# Antibody Fv variants against a Methanomicrobiales thioredoxin

A helical lysine, with its long hydrocarbon stem and charged tip, is the most distinctive residue of this site on thioredoxin from Methanomicrobiales. The site covers part of that helix and the nearby loops, and the binder is an antibody Fv. All structures and outcomes described here are computed predictions, and none is a laboratory measurement.

Target sequence: MAVKVISFYQEGCMGCEEQTPILREAEKDLGIKIEEIDAVKNPEYIKKYNLRVTPTTIVFDGDEVRERMEGLVHREDLEAAIRRHLTEPLPR

Starting design: VH: QVQLVQSGAEVKKPGASVKVSCKASGYTFTKHFINWVRQATGQGLEWMGWMFPDSGVTGYAQKFQGRVTMTRNTSISTAYMELSSLRSEDTAVYYCARELPVEYDNGLYAMDVWGQGTTVTVSS VL: QSVLTQPPSVSAAPGQKVTISCSGSSSNFGNYYVYWYQQLPGTAPKLLIYSNSNRPSGIPDRFSGSKSGTSATLGITGLQTGDEADYYCGTDKDNNSPDMVFGGGTKLTVL

Predicted starting complex, target first:
Amino acid sequence: MAVKVISFYQEGCMGCEEQTPILREAEKDLGIKIEEIDAVKNPEYIKKYNLRVTPTTIVFDGDEVRERMEGLVHREDLEAAIRRHLTEPLPR
Amino acid sequence: QVQLVQSGAEVKKPGASVKVSCKASGYTFTKHFINWVRQATGQGLEWMGWMFPDSGVTGYAQKFQGRVTMTRNTSISTAYMELSSLRSEDTAVYYCARELPVEYDNGLYAMDVWGQGTTVTVSS
Amino acid sequence: QSVLTQPPSVSAAPGQKVTISCSGSSSNFGNYYVYWYQQLPGTAPKLLIYSNSNRPSGIPDRFSGSKSGTSATLGITGLQTGDEADYYCGTDKDNNSPDMVFGGGTKLTVL
């Protein structure tokens, strides 16, 4: 699977805390892994992806940014964004 | 004392490449972004890109994409900027500048320490 | 090249105050951090203001920064002849690019 999903967070961010369980549900529903990266501990990503708010969740296809979701994103929207870029849906 | 010391002036012909060095001292080189900014005579500042010394990750201004390469050697705390396919309009003073450390917010591009500048002249 | 607009020049007498504006063309300008740099003749730029309004150590409080709506402002009070310089604002370009951009610069003349 070429798709990669990363959610950028920072400690003390309330929206980030709310985002985490939604990421885990989306992983389970779609059969994928969603990486969480601390933006402050990895500041090169703040610049590379112009992170202005946390959480920010990005869907990559290879090296290309395909989806960019700033702030808290609910499961339905998150899964729809990821599903648009899966090459083949996984069985449940 | 924090300082950035750049390599000396360069004179180049069109089509050549130039590589400018920027040696850092007085601080932890790997923990601060390095930016490169140029200025043609009598003109404004032009941002070229950033490089993060710890990882070597870069972001280039779109204008320079494909012509610029920014690198570093962490063992000697030195950043480099190489510009290829030089043209007369690349004649400028080239500065390296470090940023303040990133806190938890997005206070990017606060370039608190600048090198002295390196004049690159491109002429036939 | 630049999406930031500054007046080309401003002037005022010693002891007076001046403001230098910096306007973004993007509707998202309100979410950007703005930086101000002073460049004295023949020298490298010097950071005056970061993150809209913060002064680095060593910058006197007669230099101030603010941001409101689509514009940012550098304020300089108690003008001195040594304040004659070029002043540049800088910010992120927009949400679609990680690039930084500078304004075209403002030449301050103190007479």
């Amino acid at each position: 699977m070429a798709v990669k999903v990363i959610s950028f967070y920072q400690e003390g961010c309330m929206g980030c805390e709310e985002q985490t369980p939604i990421l885990r549900e989306a992983e389970k529903d779609l059969g994928i892994k969603i990486e969480e990266i601390d933006a402050v501990k990895n500041p090169e990503y703040i610049k590379k992806y112009n992170l202005r708010v946390t959480p920010t969740t990005i869907v990559f296809d290879g090296d290309e940014v395909r989806e960019r979701m700033e702030g808290l994103v609910h499961r339905e929207d998150l899964e729809a964004a990821i599903r648009r870029h899966l090459t083949e849906p996984l069985p449940r | 004392q924090v300082q950035l010391v750049q390599s000396g002036a360069e004179v180049k012909k069109p089509g050549a490449s130039v590589k400018v060095s920027c040696k850092a001292s007085g601080y932890t080189f790997t923990k601060h972004f390095i930016n490169w900014v140029r200025q043609a005579t009598g003109q404004g500042l032009e941002w070229m890109g950033w490089m993060f010394p710890d990882s070597g990750v870069t972001g280039y201004a779109q204008k320079f994409q494909g012509r610029v390469t920014m690198t570093r050697n962490t063992s000697i705390s030195t950043a480099y900027m190489e510009l290829s396919s030089l043209r007369s309009e690349d004649t400028a003073v080239y500065y390296c500048a470090r940023e303040l450390p990133v806190e938890y917010d997005n206070g990017l591009y606060a370039m608190d320490v600048w090198g002295q500048g390196t004049t690159v002249t491109v002429s036939s | 090249q630049s999406v930031l607009t500054q007046p080309p020049s401003v002037s005022a007498a010693p002891g007076q105050k001046v403001t230098i504006s910096c306007s973004g063309s993007s509707s998202n300008f309100g979410n950007y951090y703005v930086y101000w740099y002073q460049q004295l003749p023949g020298t490298a730029p010097k950071l005056l203001i970061y993150s809209n309004s913060n002064r680095p150590s060593g910058i006197p409080d007669r230099f101030s920064g603010s941001k409101s709506g689509t514009s940012a402002t550098l304020g300089i009070t108690g003008l001195q002849t040594g304040d004659e310089a070029d002043y540049y604002c800088g910010t992120d370009k927009d949400n679609n690019s990680p690039d930084m951009v500078f304004g075209g610069g403002t030449k301050l003349t103190v007479l």

Numbering is sequential along each chain and follows no antibody scheme. Binder residues are marked heavy-chain or light-chain, and all others belong to the target.

In the starting design, that lysine, Lys47, forms a salt bridge with heavy-chain Glu99. Heavy-chain Phe33, Trp50, Phe52 and Val57 together cover target Pro43, Glu44, Lys47 and Lys48. At the target's loops, heavy-chain Tyr104 rests against Gln10, and light-chain Asp92 pairs with Arg52. Each mutant is compared with the parent sequence, meaning the best design up to that point.

## Heavy-chain tyrosine 104 to leucine

The mutant with heavy-chain tyrosine 104 to leucine seems, in the prediction, to bind more strongly than the parent sequence. The tyrosine, in CDR-H3, contacts only target Gln10, whereas the leucine lies against Ile46, Leu51, Arg52 and Val53. The backbone of heavy-chain Leu108 also gains a hydrogen bond to Lys47. The newly covered patch is largely nonpolar, and a branched aliphatic side chain probably fits it better than a long ring with a polar tip. The replacement is carried forward.

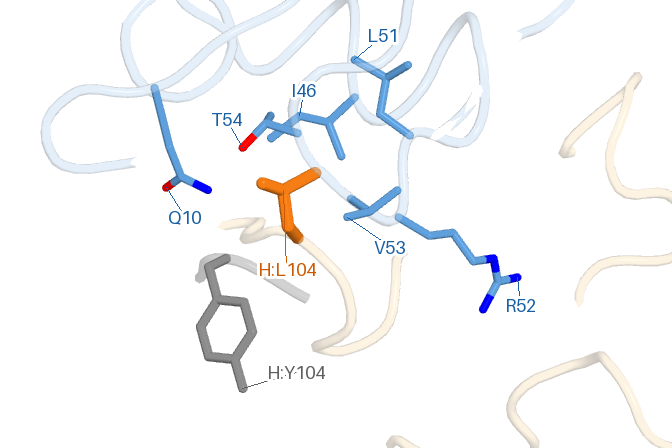
Heavy-chain tyrosine 104 to leucine, with the old binder laid onto the new pose, the old side chain gray, the new one orange, and target Gln10, Ile46, Leu51, Arg52, Val53 and Thr54 blue. Dashes in these pictures mark polar contacts in a single prediction; the text counts only contacts that most of the models share.

## Heavy-chain phenylalanine 33 to aspartate

With heavy-chain phenylalanine 33 to aspartate, the predicted interaction is weakened. The CDR-H1 ring spans target Pro43, Glu44 and Lys47, while the aspartate keeps only Lys47, with which it forms a salt bridge. Heavy-chain Tyr109 gains contact with Lys47 and light-chain Pro98 with Asn50. These gains apparently cannot repay the lost cover over the helix, and the parent sequence stays.

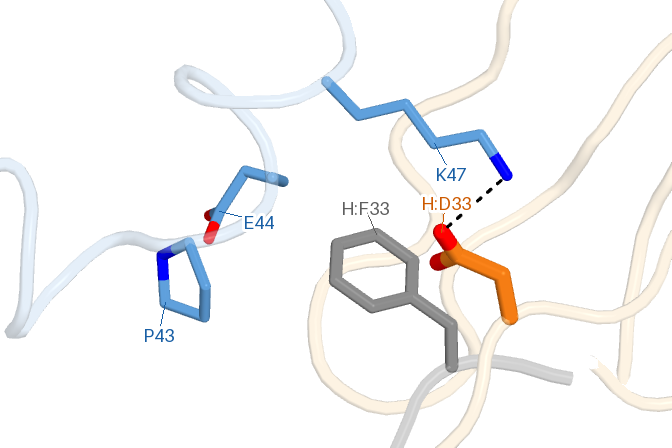
Heavy-chain phenylalanine 33 to aspartate, beside target Pro43, Glu44 and Lys47.

## Heavy-chain tryptophan 50 to aspartate

Heavy-chain tryptophan 50 to aspartate probably gives a worse binder, as modelled. The CDR-H2 indole lies across target Glu44, Lys47 and Lys48. Aspartate trades this for a salt bridge to Lys47, and although heavy-chain Tyr109 gains contact with that lysine, heavy-chain Ser55 loses its hydrogen bond to Glu44. The stems of charged residues offer nonpolar surface, and covering them seems to be worth more here than another ion pair. The tryptophan is retained.

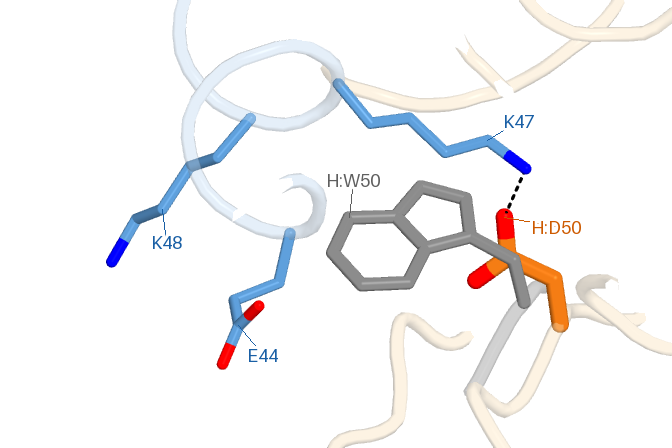
Heavy-chain tryptophan 50 to aspartate, beside target Glu44, Lys47 and Lys48.

## Heavy-chain phenylalanine 33 to glutamine

Changing heavy-chain phenylalanine 33 to glutamine is predicted to make the Fv bind far worse. The mutant cannot be placed reliably on the target, so there are no new contacts to compare with those the ring makes to Pro43, Glu44 and Lys47. Together with the aspartate result, this suggests that the position needs a broad nonpolar face, which neither polar side chain supplies. The replacement is dropped.

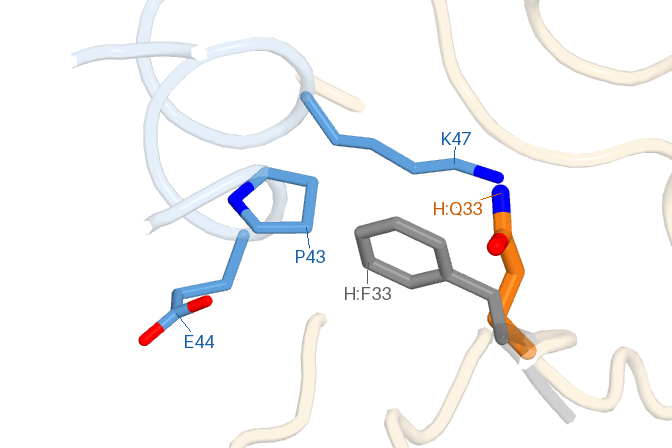
Heavy-chain phenylalanine 33 to glutamine, with target Pro43, Glu44 and Lys47.

## Heavy-chain leucine 104 to tyrosine and light-chain asparagine 96 to glycine

The mutant combining heavy-chain leucine 104 to tyrosine with light-chain asparagine 96 to glycine appears, as computed, to bind less strongly than the parent sequence. The tyrosine keeps target Ile46 and Arg52 but gives up Leu51 and Val53, while heavy-chain Val102 gains Pro43. Light-chain position 96, in CDR-L3, has no lasting contact in either form. The earlier single replacement at heavy-chain 104 makes the tyrosine the likelier cause, though an effect of glycine on its loop cannot be excluded. Neither change is kept.

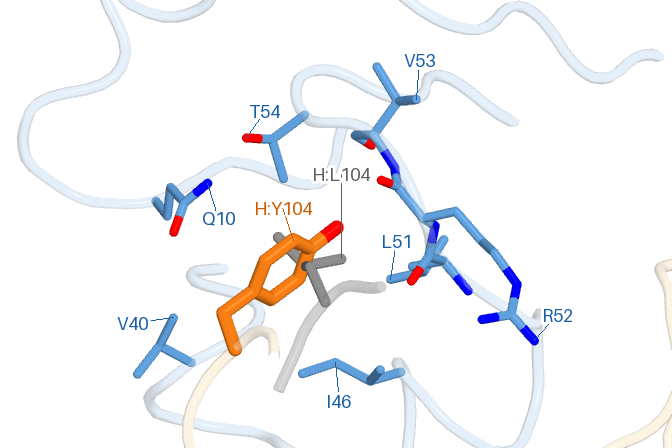
Heavy-chain leucine 104 to tyrosine, among target residues including Ile46, Leu51, Arg52 and Val53.

## Heavy-chain phenylalanine 52 to tryptophan and light-chain aspartate 92 to serine

With heavy-chain phenylalanine 52 to tryptophan and light-chain aspartate 92 to serine, the modelled interaction is preserved at about the same strength. The larger CDR-H2 ring still covers target Pro43 and Glu44 and adds a hydrogen bond to Glu44. The CDR-L3 aspartate only grazes Asn50 and Arg52 in this parent sequence, and the serine makes no consistent contact. The backbone hydrogen bond from heavy-chain Leu108 to Lys47 disappears. The replacements may each be neutral or may offset one another, and neither is carried forward.

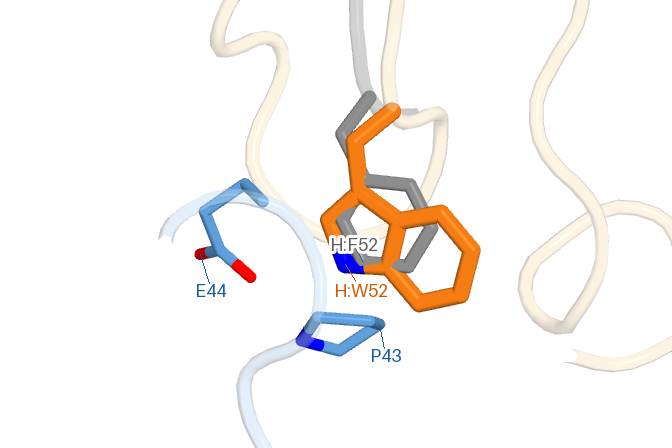
Heavy-chain phenylalanine 52 to tryptophan, beside target Pro43 and Glu44.

## Heavy-chain leucine 108 to isoleucine

Heavy-chain leucine 108 to isoleucine is probably a neutral change for predicted binding. This CDR-H3 residue keeps its backbone hydrogen bond to target Lys47, and the isoleucine adds contact with Ile46, Lys47 and Asn50. Heavy-chain Tyr109 also meets Lys47, and light-chain Asp92 gains a hydrogen bond to Asn50. The swap is chemically conservative, but the contacts do not explain why these additions bring no benefit. The leucine stays.

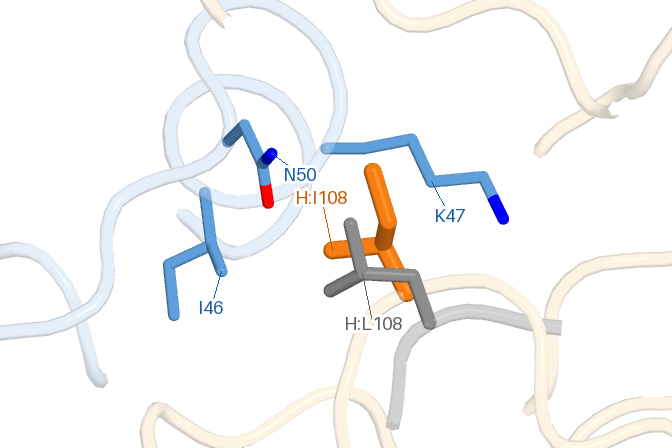
Heavy-chain leucine 108 to isoleucine, with target Ile46, Lys47 and Asn50.

## Heavy-chain tyrosine 109 to aspartate

Changing heavy-chain tyrosine 109 to aspartate is expected to make the Fv bind worse. The CDR-H3 tyrosine only brushes target Lys47, whereas the aspartate forms a salt bridge with it. Heavy-chain Val102 gains Pro43, and heavy-chain Leu104 loses Arg52. Since the lysine already has a partner in heavy-chain Glu99, a further carboxylate may cost more in lost hydration than it returns in attraction. The parent sequence is unchanged.

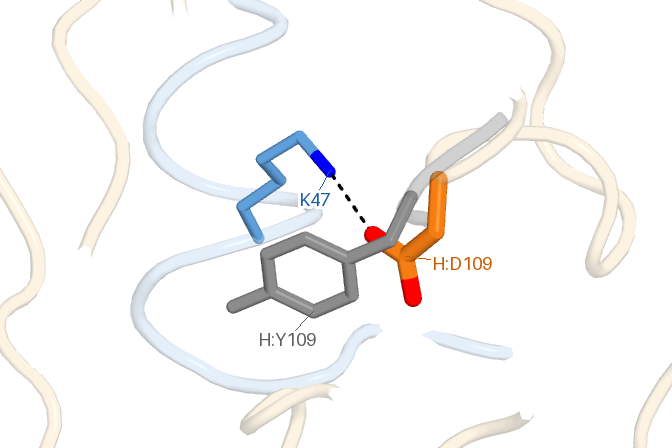
Heavy-chain tyrosine 109 to aspartate, beside target Lys47.

## Heavy-chain leucine 108 to aspartate and tyrosine 109 to leucine

The mutant with heavy-chain leucine 108 to aspartate and tyrosine 109 to leucine seems, in the model, to bind less strongly than the parent sequence. The aspartate has no stable hold on the target, and that position's backbone hydrogen bond to Lys47 is gone. The new leucine, like the tyrosine before it, only skims Lys47. A charged side chain may shift this part of CDR-H3, but the effects of the two replacements cannot be separated. Both are dropped.

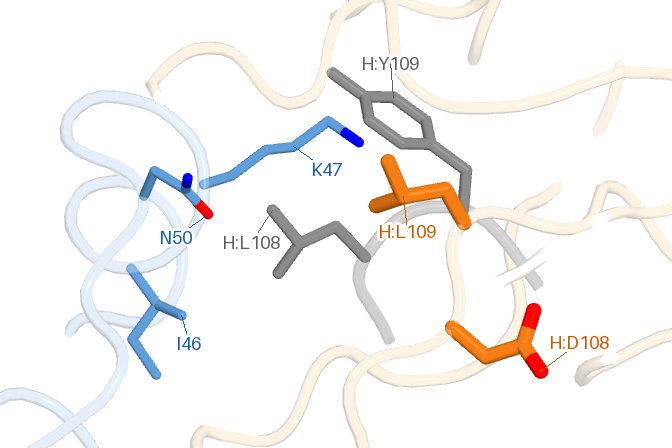
Heavy-chain leucine 108 to aspartate and tyrosine 109 to leucine, with target Ile46, Lys47 and Asn50.

## Heavy-chain phenylalanine 33 to asparagine and leucine 104 to proline

With heavy-chain phenylalanine 33 to asparagine and leucine 104 to proline, the computed interaction is greatly weakened. No dependable arrangement of the complex emerges. In the parent sequence, the phenylalanine covers target Pro43, Glu44 and Lys47, and the leucine covers Ile46, Leu51, Arg52 and Val53. Asparagine is small and polar, and proline restricts the backbone, so both patches may be disturbed at once. Neither replacement is kept.

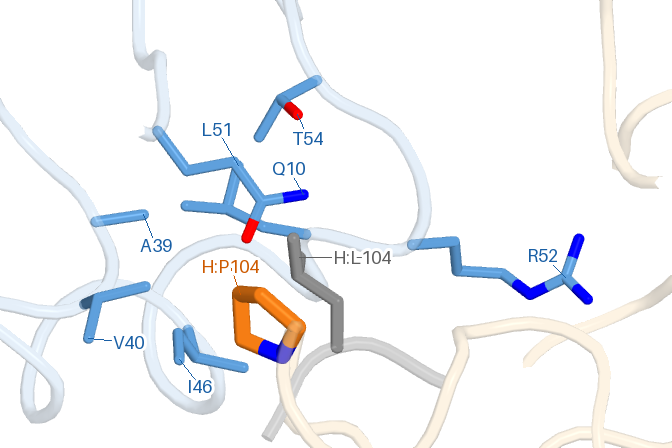
Heavy-chain leucine 104 to proline, among target residues including Ile46, Leu51 and Arg52.

## Heavy-chain valine 57 to leucine and aspartate 105 to leucine

Heavy-chain valine 57 to leucine together with aspartate 105 to leucine probably gives a better binder, according to the prediction. In CDR-H2, the valine reaches only target Glu44, while the longer leucine extends to Tyr45 and Lys48 as well. In CDR-H3, the aspartate hardly meets Arg52, whereas its replacement settles against Ile46, Leu51, Arg52, Val53 and Thr54.

The neighbours adjust: heavy-chain Leu104 gives up Ile46 and Leu51, and heavy-chain Trp50 gives up Lys48, while heavy-chain Val102 and Tyr109 gain Pro43 and Lys47, respectively. Wider nonpolar coverage is a plausible explanation, though neither leucine can be credited alone. Both enter the parent sequence.

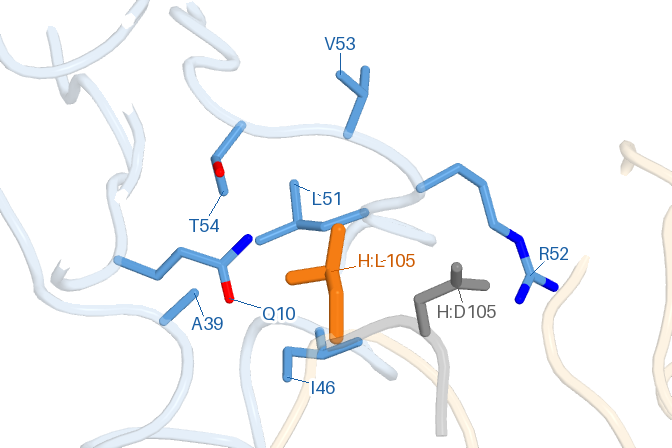
Heavy-chain aspartate 105 to leucine, with the old binder laid onto the new pose, near target Ile46, Leu51, Arg52, Val53 and Thr54.

## Light-chain tyrosine 32 to phenylalanine

Changing light-chain tyrosine 32 to phenylalanine is predicted to make the Fv bind better. The CDR-L1 tyrosine has no persistent target contact, and the phenylalanine only just reaches Arg52, so direct contact explains little. In CDR-L3, however, light-chain Asp94 gains a backbone hydrogen bond to Asn50, and light-chain Pro98 comes against the same residue. Removing the hydroxyl may let that neighbouring loop sit closer to the target. The replacement is carried forward.

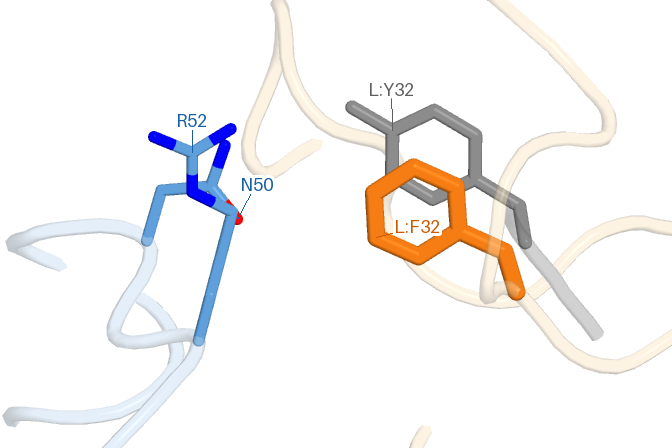
Light-chain tyrosine 32 to phenylalanine, with target Asn50 and Arg52.

## Light-chain proline 98 to glycine

The mutant with light-chain proline 98 to glycine appears, as modelled, to bind less strongly than the parent sequence. The proline rests on target Lys47 and Asn50, while glycine retains only a glancing contact with Asn50. Hydrogen bonds are lost between light-chain Lys93 and the Leu51 backbone, and between the light-chain Asp94 backbone and Asn50. Proline probably supplies both contact surface and rigidity to CDR-L3, and it is retained.

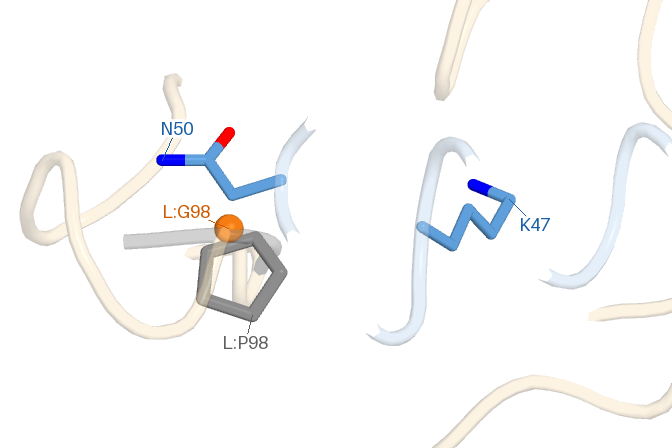
Light-chain proline 98 to glycine, beside target Lys47 and Asn50.

## Heavy-chain leucine 105 to tyrosine

With heavy-chain leucine 105 to tyrosine, the predicted interaction is weakened. The leucine lies against target Ile46, Arg52, Val53 and Thr54. Tyrosine keeps Arg52 and Val53 and hydrogen-bonds to the Thr54 backbone, but leaves Ile46 to heavy-chain Leu104. Heavy-chain Leu108 regains its backbone bond to Lys47, while light-chain Lys93 and Asp94 lose their bonds to Leu51 and Asn50. The bulkier ring seems to fit this patch less well and to unsettle the light chain's hold. The leucine stays.

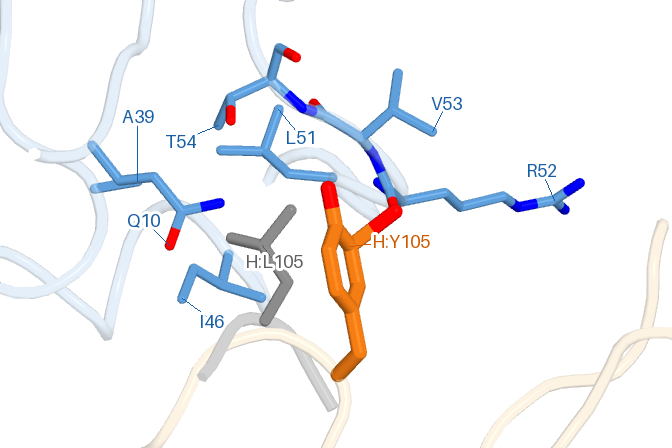
Heavy-chain leucine 105 to tyrosine, among target residues including Ile46, Arg52, Val53 and Thr54.

## Heavy-chain asparagine 35 to tryptophan

Heavy-chain asparagine 35 to tryptophan probably gives a far worse binder, as computed. Either side chain at this CDR-H1 position makes only marginal contact with target Lys47, but in the mutant heavy-chain Phe33, Trp50 and Phe52 all lose Glu44. New contacts from heavy-chain Leu108 to Asn50, and from light-chain Asn31 and Tyr33 to Arg52, do not compensate. The indole likely crowds its neighbours and shifts the Fv on the helix. The replacement is dropped.

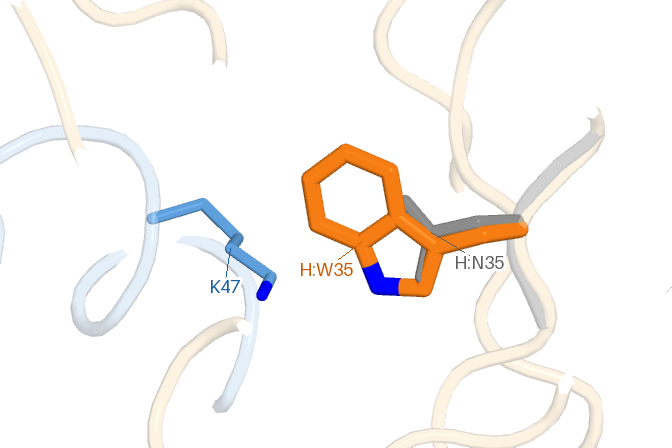
Heavy-chain asparagine 35 to tryptophan, with the old binder laid onto the new pose, beside target Lys47.

## The resulting design

The best design of the series carries heavy-chain valine 57 to leucine, tyrosine 104 to leucine and aspartate 105 to leucine, plus light-chain tyrosine 32 to phenylalanine. It is predicted to bind far better than the starting design, with moderate confidence in the modelled interface.

Final design: VH: QVQLVQSGAEVKKPGASVKVSCKASGYTFTKHFINWVRQATGQGLEWMGWMFPDSGLTGYAQKFQGRVTMTRNTSISTAYMELSSLRSEDTAVYYCARELPVELLNGLYAMDVWGQGTTVTVSS VL: QSVLTQPPSVSAAPGQKVTISCSGSSSNFGNFYVYWYQQLPGTAPKLLIYSNSNRPSGIPDRFSGSKSGTSATLGITGLQTGDEADYYCGTDKDNNSPDMVFGGGTKLTVL

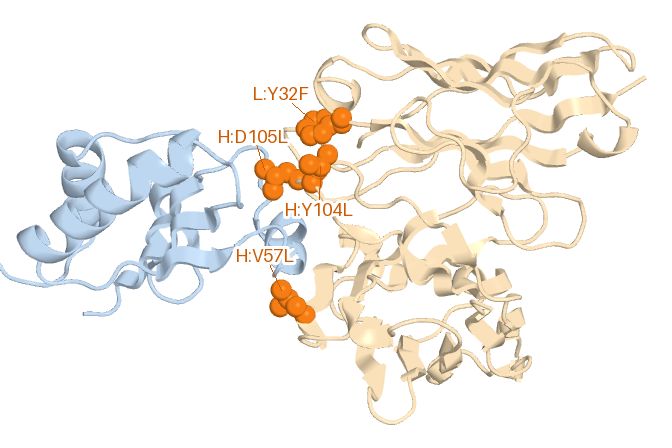
The whole final complex, with the target pale blue, the binder pale orange and the side chains that differ from the start as orange spheres.

## What this target wants from a binder

On the target's helix, the predictions favor aromatic cover from heavy-chain Phe33, Trp50 and Phe52 over Pro43, Glu44 and Lys47. Heavy-chain Leu57 extends it to Tyr45 and Lys48, and heavy-chain Ser55 hydrogen-bonds to Glu44. Lys47 is best served by its salt bridge to heavy-chain Glu99, with largely nonpolar neighbours such as heavy-chain Leu108 and Tyr109.

Near target Ile46 and the loop from Leu51 to Thr54, the predictions favor leucine over tyrosine at heavy-chain 104 and 105, with the latter carrying the contact in the final design. They also favor phenylalanine at light-chain 32 and proline at light-chain 98, which appear to help light-chain Lys93, Asp94 and Asn95 lie along target Asn50 to Arg52.

The changes to avoid, on these predictions, are polar side chains at heavy-chain 33, tryptophan at heavy-chain 35, glycine at light-chain 98, and trading aromatic rings for aspartates around Lys47, even when a new salt bridge forms.